User: What chemical problem does this site on the molybdenum cofactor biosynthesis protein MoaE pose for a binder?

Model: It mixes greasy methionine and aromatic side chains with charges of both signs and exposed backbone. A binder has to cover the nonpolar parts while giving the polar groups partners to replace water. All structures and effects on binding here come from modeling and have not been tested experimentally.

User: The target sequence is: MLVRIQEEPIDYNDLIEKMRNESVGAIVSFLGTVRNTSADIRVSGLEYSSYSEMALRMMGEIAGEAVKRFGITDYAIVHRIGRLGLKEDSVAVCVASPHRREGFRACEFIIDSIKEKVPIWKKDIAENGEEKWRN

The starting design, a 93-residue minibinder, is: MPFHLHVKSGDDELYIAVKNGKVLLYLENPNEEPKYISSDPVKISPPENKKELREAAKEVKEVLKKAKKKYPKKAKIIEKAIKKVEELIKELE

Predicted complex (target, then binder):
Amino acid sequence: MLVRIQEEPIDYNDLIEKMRNESVGAIVSFLGTVRNTSADIRVSGLEYSSYSEMALRMMGEIAGEAVKRFGITDYAIVHRIGRLGLKEDSVAVCVASPHRREGFRACEFIIDSIKEKVPIWKKDIAENGEEKWRN
Amino acid sequence: MPFHLHVKSGDDELYIAVKNGKVLLYLENPNEEPKYISSDPVKISPPENKKELREAAKEVKEVLKKAKKKYPKKAKIIEKAIKKVEELIKELE
Repeated sequence: MLVRIQEEPIDYNDLIEKMRNESVGAIVSFLGTVRNTSADIRVSGLEYSSYSEMALRMMGEIAGEAVKRFGITDYAIVHRIGRLGLKEDSVAVCVASPHRREGFRACEFIIDSIKEKVPIWKKDIAENGEEKWRN
Repeated sequence: MPFHLHVKSGDDELYIAVKNGKVLLYLENPNEEPKYISSDPVKISPPENKKELREAAKEVKEVLKKAKKKYPKKAKIIEKAIKKVEELIKELE
């Protein structure tokens, strides 16, 4: 069970491999990747900033709620901060469960809750170099 | 610059952030379960300048006043947060 904020790239395959065990019948994951558009403007990248103390606590609470609601057996949540280029992974949410239904539900609940409640902010870096915080 | 603030009063800690047009409060004490409080949506953009930051701080102040009434046992730490926000509003005039 892991909740982390980091500047370095996410080792997605390592997260998946660490969730394998004999009681796990599904591993469900989400990768957030940087697109070339944000709010109808073209961007060359994004910058993520975090109020990390609050963000880590909130992500822990969200993951704990997912365990209670859906009965998943393991989770990993890793969010990047700093400047990211196009196609880079900004966030990984991975869940392990006995069966697929609780895995899909928990993964969606976790990522939706992070985007709503967790103080991690996205700044667009427009192709012309202008920068604007989005949320 | 995204708005956030942290205050301590005794064993209470209060974390404050503005995201997605909402004021988020996370109240922590080692002897209690954490309390997460989210405001109703408010019309505040992520602040890009001093004026917008001042407007965000005013919205945070109003949310803190409502929280103080709702959680009177936490009034001391919430009032400390209100005072810090008031100082910020004055600095941004």

Take F3Y with K19Y. The binder's Phe3 grazes the target's Trp121, and its Lys19 hydrogen-bonds to the target backbone at Lys115, Val118 and Ile120. Is this predicted to be a better binder?

Model: No, they are predicted to be on par, so the start remains the working design. Tyr19 keeps the bonds to Lys115 and Val118 and lies against the target's Pro119 and Trp121. Added packing may offset the lost Ile120 bond.

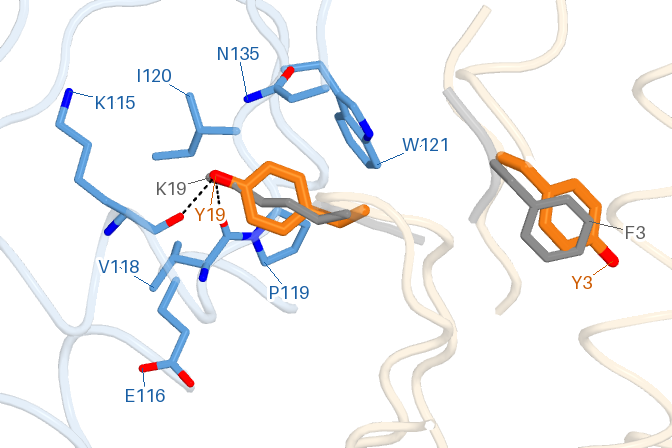
K19Y and F3Y near the target's Lys115, Val118 and Trp121, with old side chains gray, new ones orange and target residues blue. Here and below, any dashes link polar atoms that lie close in one sampled model; some don't hold up in repeat predictions, and the text doesn't count them.

User: Compare V18A plus S39G with the working design. The binder's Val18 makes a backbone hydrogen bond to the target's Trp121, while Ser39 has no steady contact. Which is predicted to bind more tightly?

Model: The working design, according to the prediction. Ala18 keeps the bond and Gly39 stays clear, so contacts don't explain the loss. Valine suits strands better than alanine, which may matter.

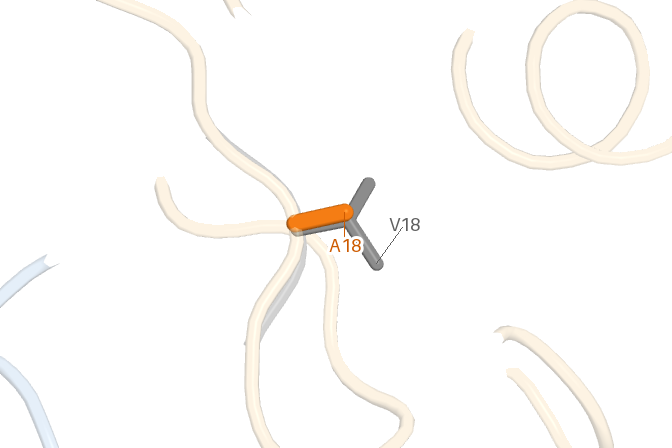
V18A, with no target residue close enough to draw.

User: Predict the consequence of L24I with Y36F. Both binder residues rest on the target's Lys117, and Tyr36 also on Met58.

Model: Probably no change in engagement, so neither is kept. Ile24 shifts to the target's Met54 and Met58, while Phe36 preserves the ring's packing. One nonpolar contact seems to substitute for another.

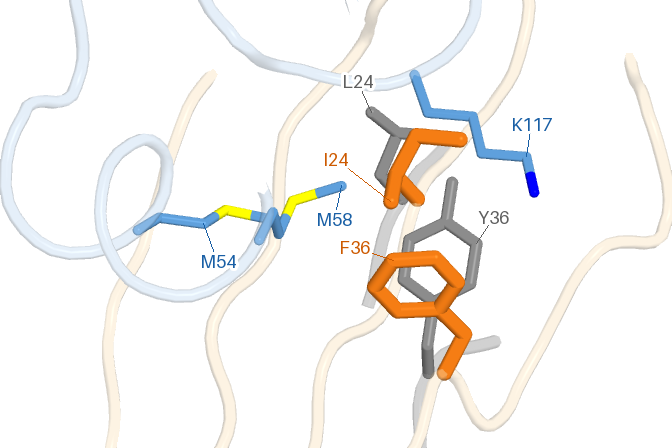
L24I and Y36F beside the target's Met54, Met58 and Lys117.

User: How would H4K with H6K change engagement? The binder's His4 lies against the target's Tyr51, and His6 skims Tyr51 and Glu53.

Model: It is predicted to strengthen engagement, and both mutations enter the working design. Lys4 still rests on Tyr51, while Lys6 forms a salt bridge with Glu53. Lysine's reach and dependable charge plausibly help, though neither mutation appears alone.

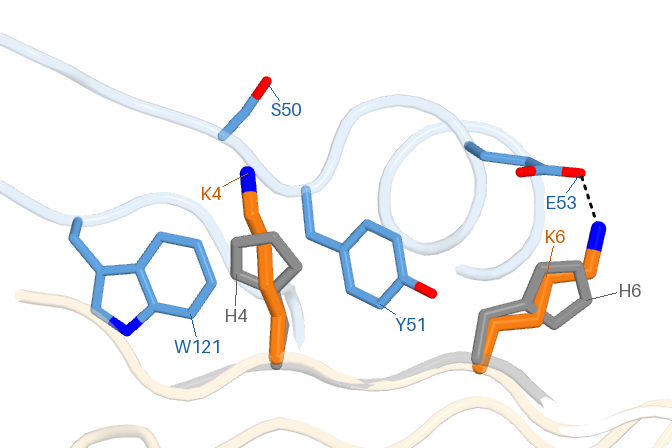
H4K and H6K near the target's Tyr51 and Glu53.

User: Is S38V with A56L expected to make a better binder? Neither binder position steadily touches the target.

Model: Yes, in the prediction, and both are carried forward. The new side chains make no steady contact either, but the binder's Glu48 gains a salt bridge to the target's Lys132. Valine in a strand and leucine in a helix might steady the fold.

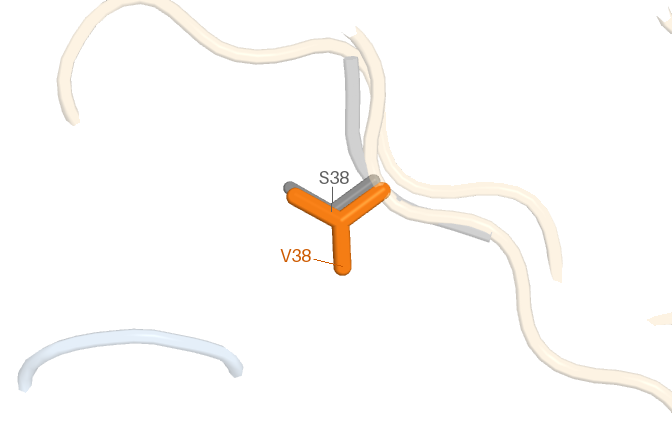
S38V, with no target residue within drawing range.

User: Which is expected to bind more tightly, the working design or K6I with I16V? The binder's Lys6 pairs with the target's Glu53, and Ile16 brushes Tyr51 and Met54.

Model: The working design, by a wide predicted margin. Ile6 only grazes Glu53 and cannot pair with its charge, while Val16 just brushes Tyr51. The missing salt bridge is a likely contributor.

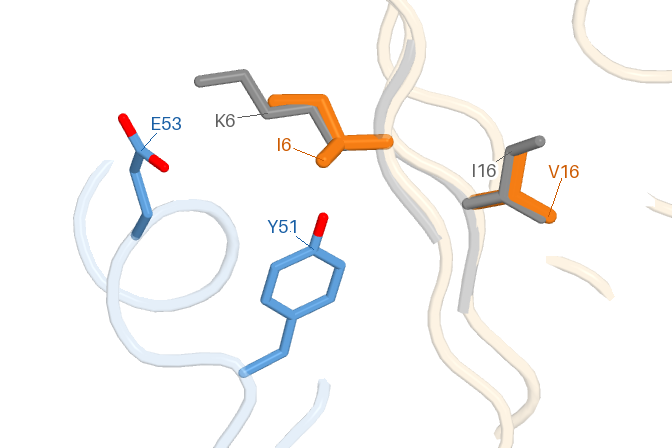
K6I and I16V near the target's Tyr51 and Glu53.

User: Predict the effect of F3W with E28V. The binder's Phe3 skims the target's Trp121, and Glu28 forms a salt bridge with Arg57.

Model: Probably weaker engagement. Trp3 adds no real packing, and Val28 hardly reaches Arg57. The binder's Glu13 pairs with that arginine instead, apparently without making up the loss.

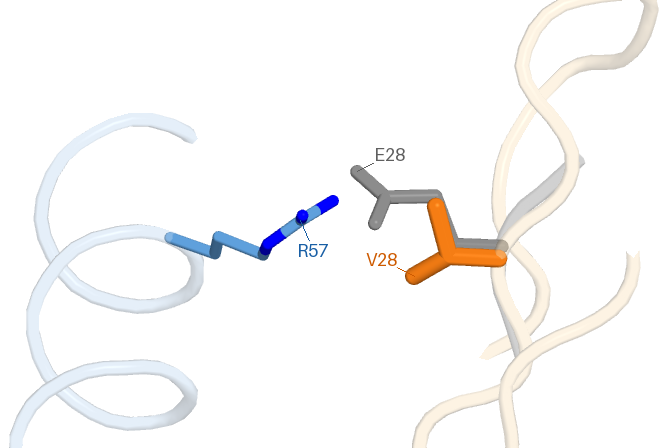
E28V beside the target's Arg57.

User: What would A17V with L24A do? The binder's Ala17 nestles against the target's Met54, Pro119 and Trp121, and Leu24 leans on Lys117.

Model: It is expected to weaken engagement. Val17 additionally reaches the target's Tyr51, but Ala24 loses contact, and the binder's Leu5 loses a backbone bond to Tyr51. Crowding at 17 or a gap at 24 could be responsible.

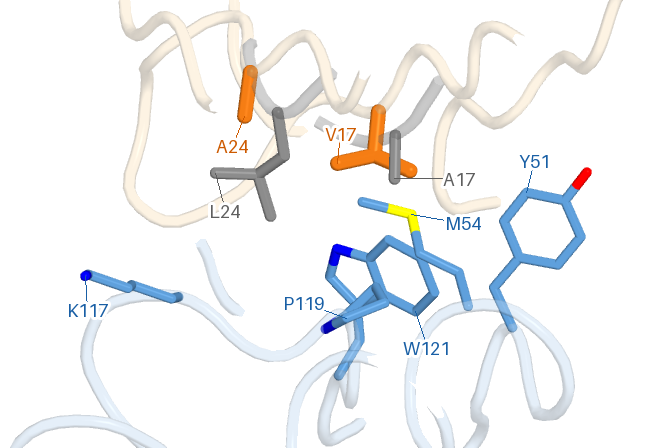
A17V and L24A among the target's Tyr51, Met54, Lys117, Pro119 and Trp121.

User: Is K6H with K19R predicted to be a better binder? The binder's Lys6 pairs with the target's Glu53, and Lys19 now bonds to the backbone of Ile114, Lys115, Val118 and Ile120.

Model: No, it is predicted to be poorer. His6 gives up the salt bridge, and the binder's Tyr15 also loses Glu53. Arg19 packs more widely but misses Ile114. Either mutation could be costly.

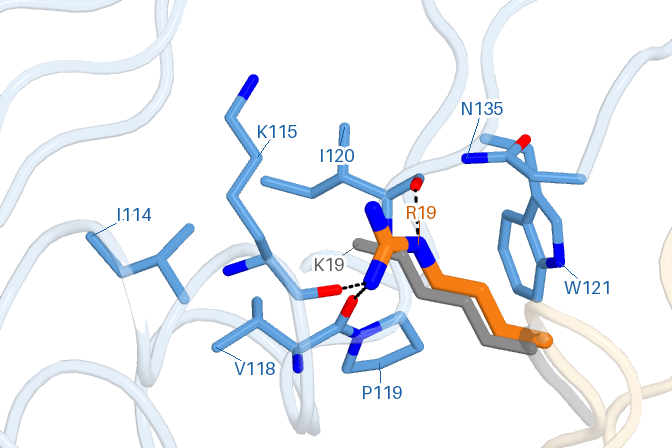
K19R near the target's Ile114, Lys115, Val118 and Ile120.

User: Compare L5M plus K19E with the working design. The binder's Leu5 shares a backbone bond with the target's Tyr51, and Lys19 bonds to the target backbone. Which is expected to hold more tightly?

Model: The working design is predicted to, by far. The variant has no reliable modeled placement. Lysine presumably donates its bonds to carbonyl oxygens, which a negatively charged glutamate would repel.

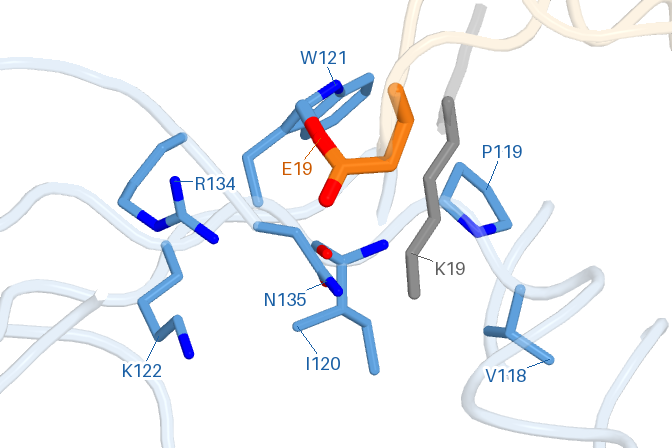
K19E near the target's Val118, Pro119 and Ile120.

User: Predict the consequence of K6H with I16N. The binder's Lys6 bridges to the target's Glu53, and Ile16 lightly touches Tyr51 and Met54.

Model: Probably much weaker engagement, with no trustworthy arrangement of the complex. Histidine is unlikely to maintain the salt bridge, and polar asparagine may unsettle the binder's strand.

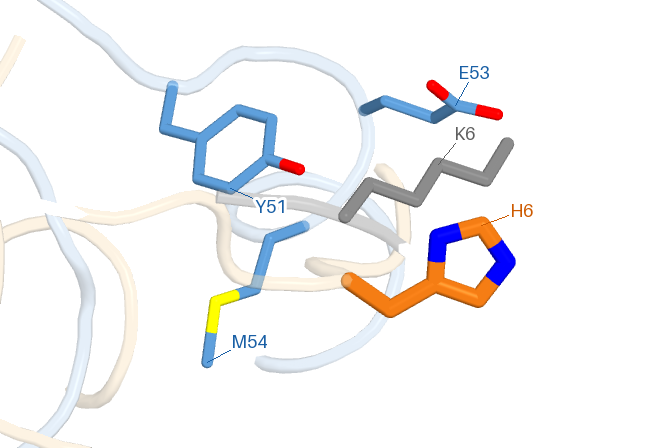
K6H, overlaid on the earlier design's pose, near the target's Tyr51, Glu53 and Met54.

User: How would F3I with K19N alter engagement? The binder's Phe3 grazes the target's Trp121, while Lys19 reaches the backbone between Ile114 and Ile120.

Model: It weakens predicted engagement. Ile3 remains marginal. Asn19 bonds to the target's Asn135, but of the backbone partners it keeps only Val118, perhaps because it is too short.

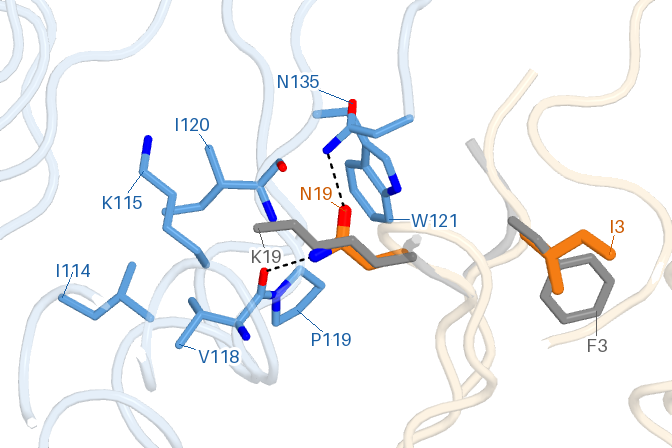
K19N and F3I near the target's Val118, Trp121 and Asn135.

User: Is V7A with E93Q expected to be a better binder? Neither binder residue has a lasting target contact.

Model: Yes, it is the better predicted binder, and the working design takes both mutations. Ala7 and Gln93 also stay off the target, so the contacts leave this gain unexplained.

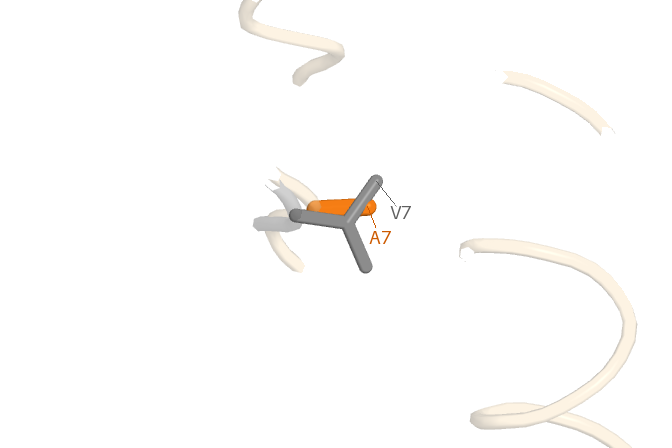
V7A, with no target residue near enough to show.

User: Which is predicted to bind more tightly, F3H with A17L or the working design? The binder's Phe3 skims the target's Trp121, and Ala17 sits against Met54, Pro119 and Trp121.

Model: The working design, with a large predicted lead. The variant cannot be placed with confidence. Leucine may overfill the space alanine occupies, although His3 could contribute.

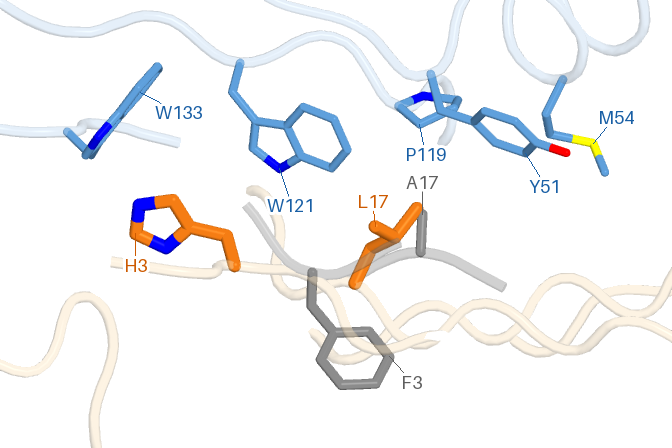
A17L and F3H near the target's Met54, Pro119 and Trp121.

User: Predict the effect of K19R with P34S. The binder's Lys19 bonds to the target backbone, and Pro34 brushes the target's Glu61.

Model: Probably weaker engagement. Ser34 remains peripheral, while Arg19 again misses the target's Ile114, and the binder's Leu24 slips off Lys117. Arginine's broad tip may fit less well despite having the same charge.

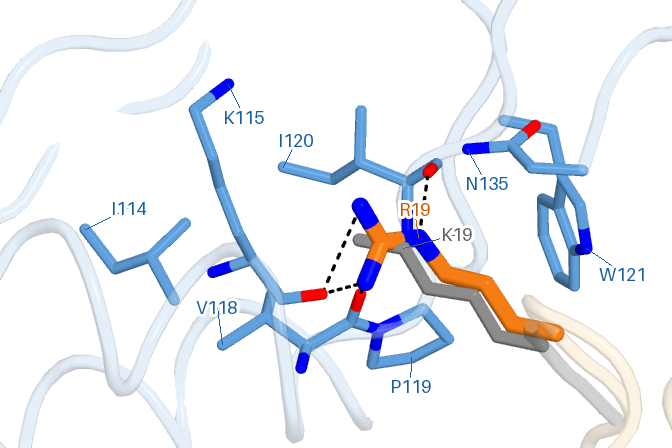
K19R beside the target's Ile114, Lys115, Val118 and Ile120.

User: What would A17I with P46S do? The binder's Ala17 touches the target's Met54, Pro119 and Trp121, and Pro46 rests on Trp133 and Arg134.

Model: It is predicted to weaken engagement greatly. Ser46 trades that packing for a bond to Trp133's backbone. Ile17 keeps alanine's neighbors, but the binder's Tyr15 and Tyr26 stop packing against the target's Arg57, as though added bulk shifts the sheet.

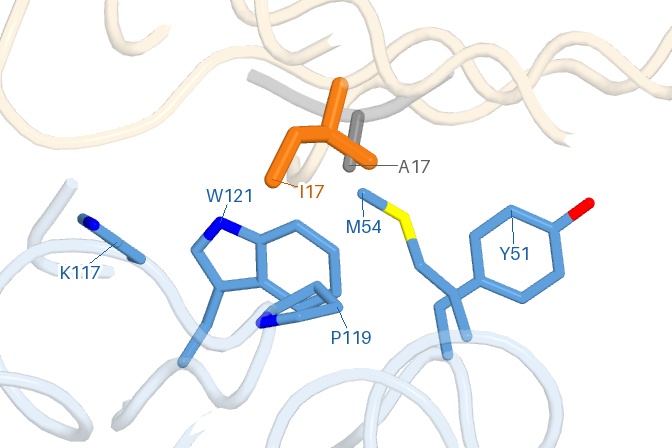
A17I among the target's Met54, Pro119 and Trp121.

User: Does A17V with V18S give a better predicted binder? The binder's Ala17 occupies that same niche, and Val18's backbone bonds to the target's Trp121.

Model: No, a far poorer one is predicted. Both positions keep their contacts, yet the binder's Tyr15 and Tyr26 again lose their packing on the target's Arg57. Crowding at 17 and a less stable strand at 18 are both plausible.

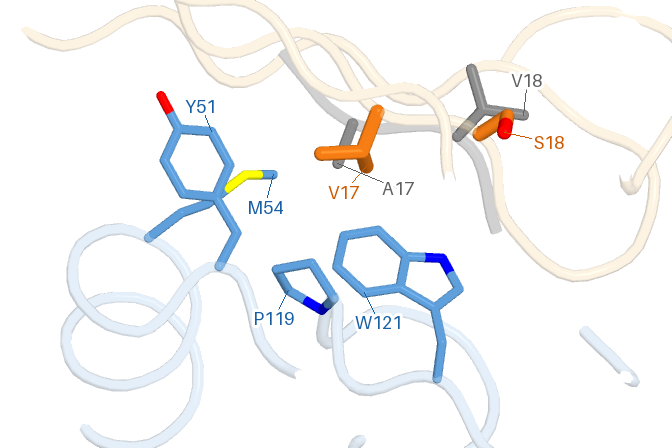
A17V and V18S near the target's Met54, Pro119 and Trp121.

User: Compare K19L plus L24E with the working design. The binder's Lys19 bonds to the target backbone, and Leu24 lies on the target's Lys117. Which is predicted to be tighter?

Model: The working design is expected to be much tighter, and the variant finds no convincing pose. Leucine's side chain cannot hydrogen-bond, and Glu24 would put charge near the target's methionines.

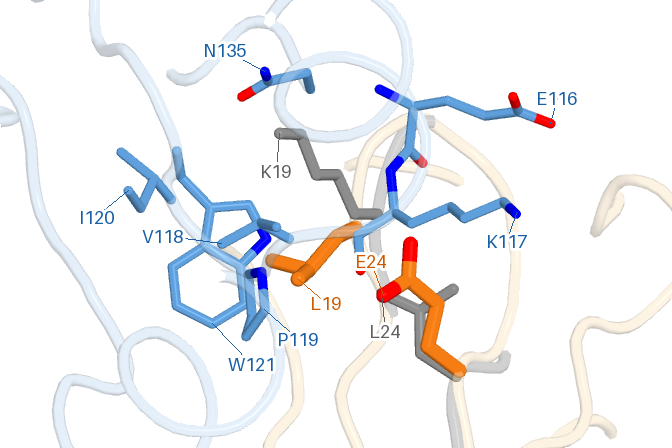
K19L and L24E, overlaid on the earlier design's pose, near the target's Lys117, Val118 and Ile120.

User: Predict the consequence of K19H with K22R. The binder's Lys19 bonds to the target backbone, while Lys22 now has no steady contact.

Model: Probably no change in engagement, so the working design stands. Arg22 stays clear. His19 bonds to the target's Asn135 and the backbone of Val118 and Ile120, and rests on Pro119. As with tyrosine, a hydrogen-bonding ring seems able to replace lysine.

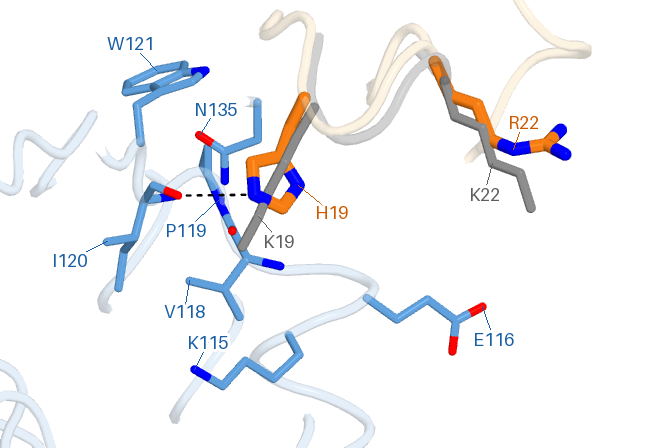
K19H and K22R near the target's Val118, Pro119, Ile120 and Asn135.

User: Which design comes out best overall?

Model: The one carrying H4K, H6K, V7A, S38V, A56L and E93Q, predicted to bind far better than the start in a confidently modeled complex: MPFKLKAKSGDDELYIAVKNGKVLLYLENPNEEPKYIVSDPVKISPPENKKELRELAKEVKEVLKKAKKKYPKKAKIIEKAIKKVEELIKELQ

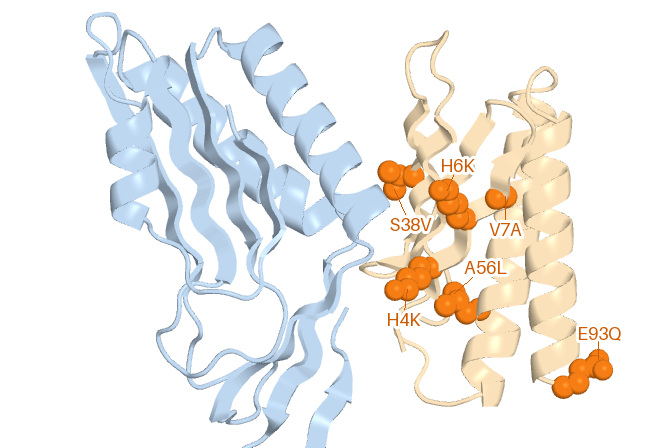
The final complex, with the target pale blue, the binder pale orange and side chains that differ from the start as orange spheres.

User: What does this target want from a binder?

Model: The predictions favor a sheet with small Ala17 against the target's Met54, Pro119 and Trp121, next to Val18 and its backbone bond to Trp121. Binder position 19 suits a hydrogen-bond donor that fits the target's backbone loop: lysine, with tyrosine and histidine apparently comparable. The binder's Lys6 and Glu28 supply opposite charges for the target's Glu53 and Arg57. Its Tyr15, Tyr26 and Tyr36, with leucine or isoleucine at 24, cover the helical surface around the target's Met54 and Met58, while Pro2 and Pro46 rest on Trp133.

The predictions disfavor enlarging binder position 17, shrinking 18 or 24, placing acid at 19 or 24, and losing either charge pair. Arginine, asparagine and leucine at 19 also fare poorly. Since every variant pairs its mutations, these preferences remain inferences, firmest where they recur at positions 6, 17 and 19.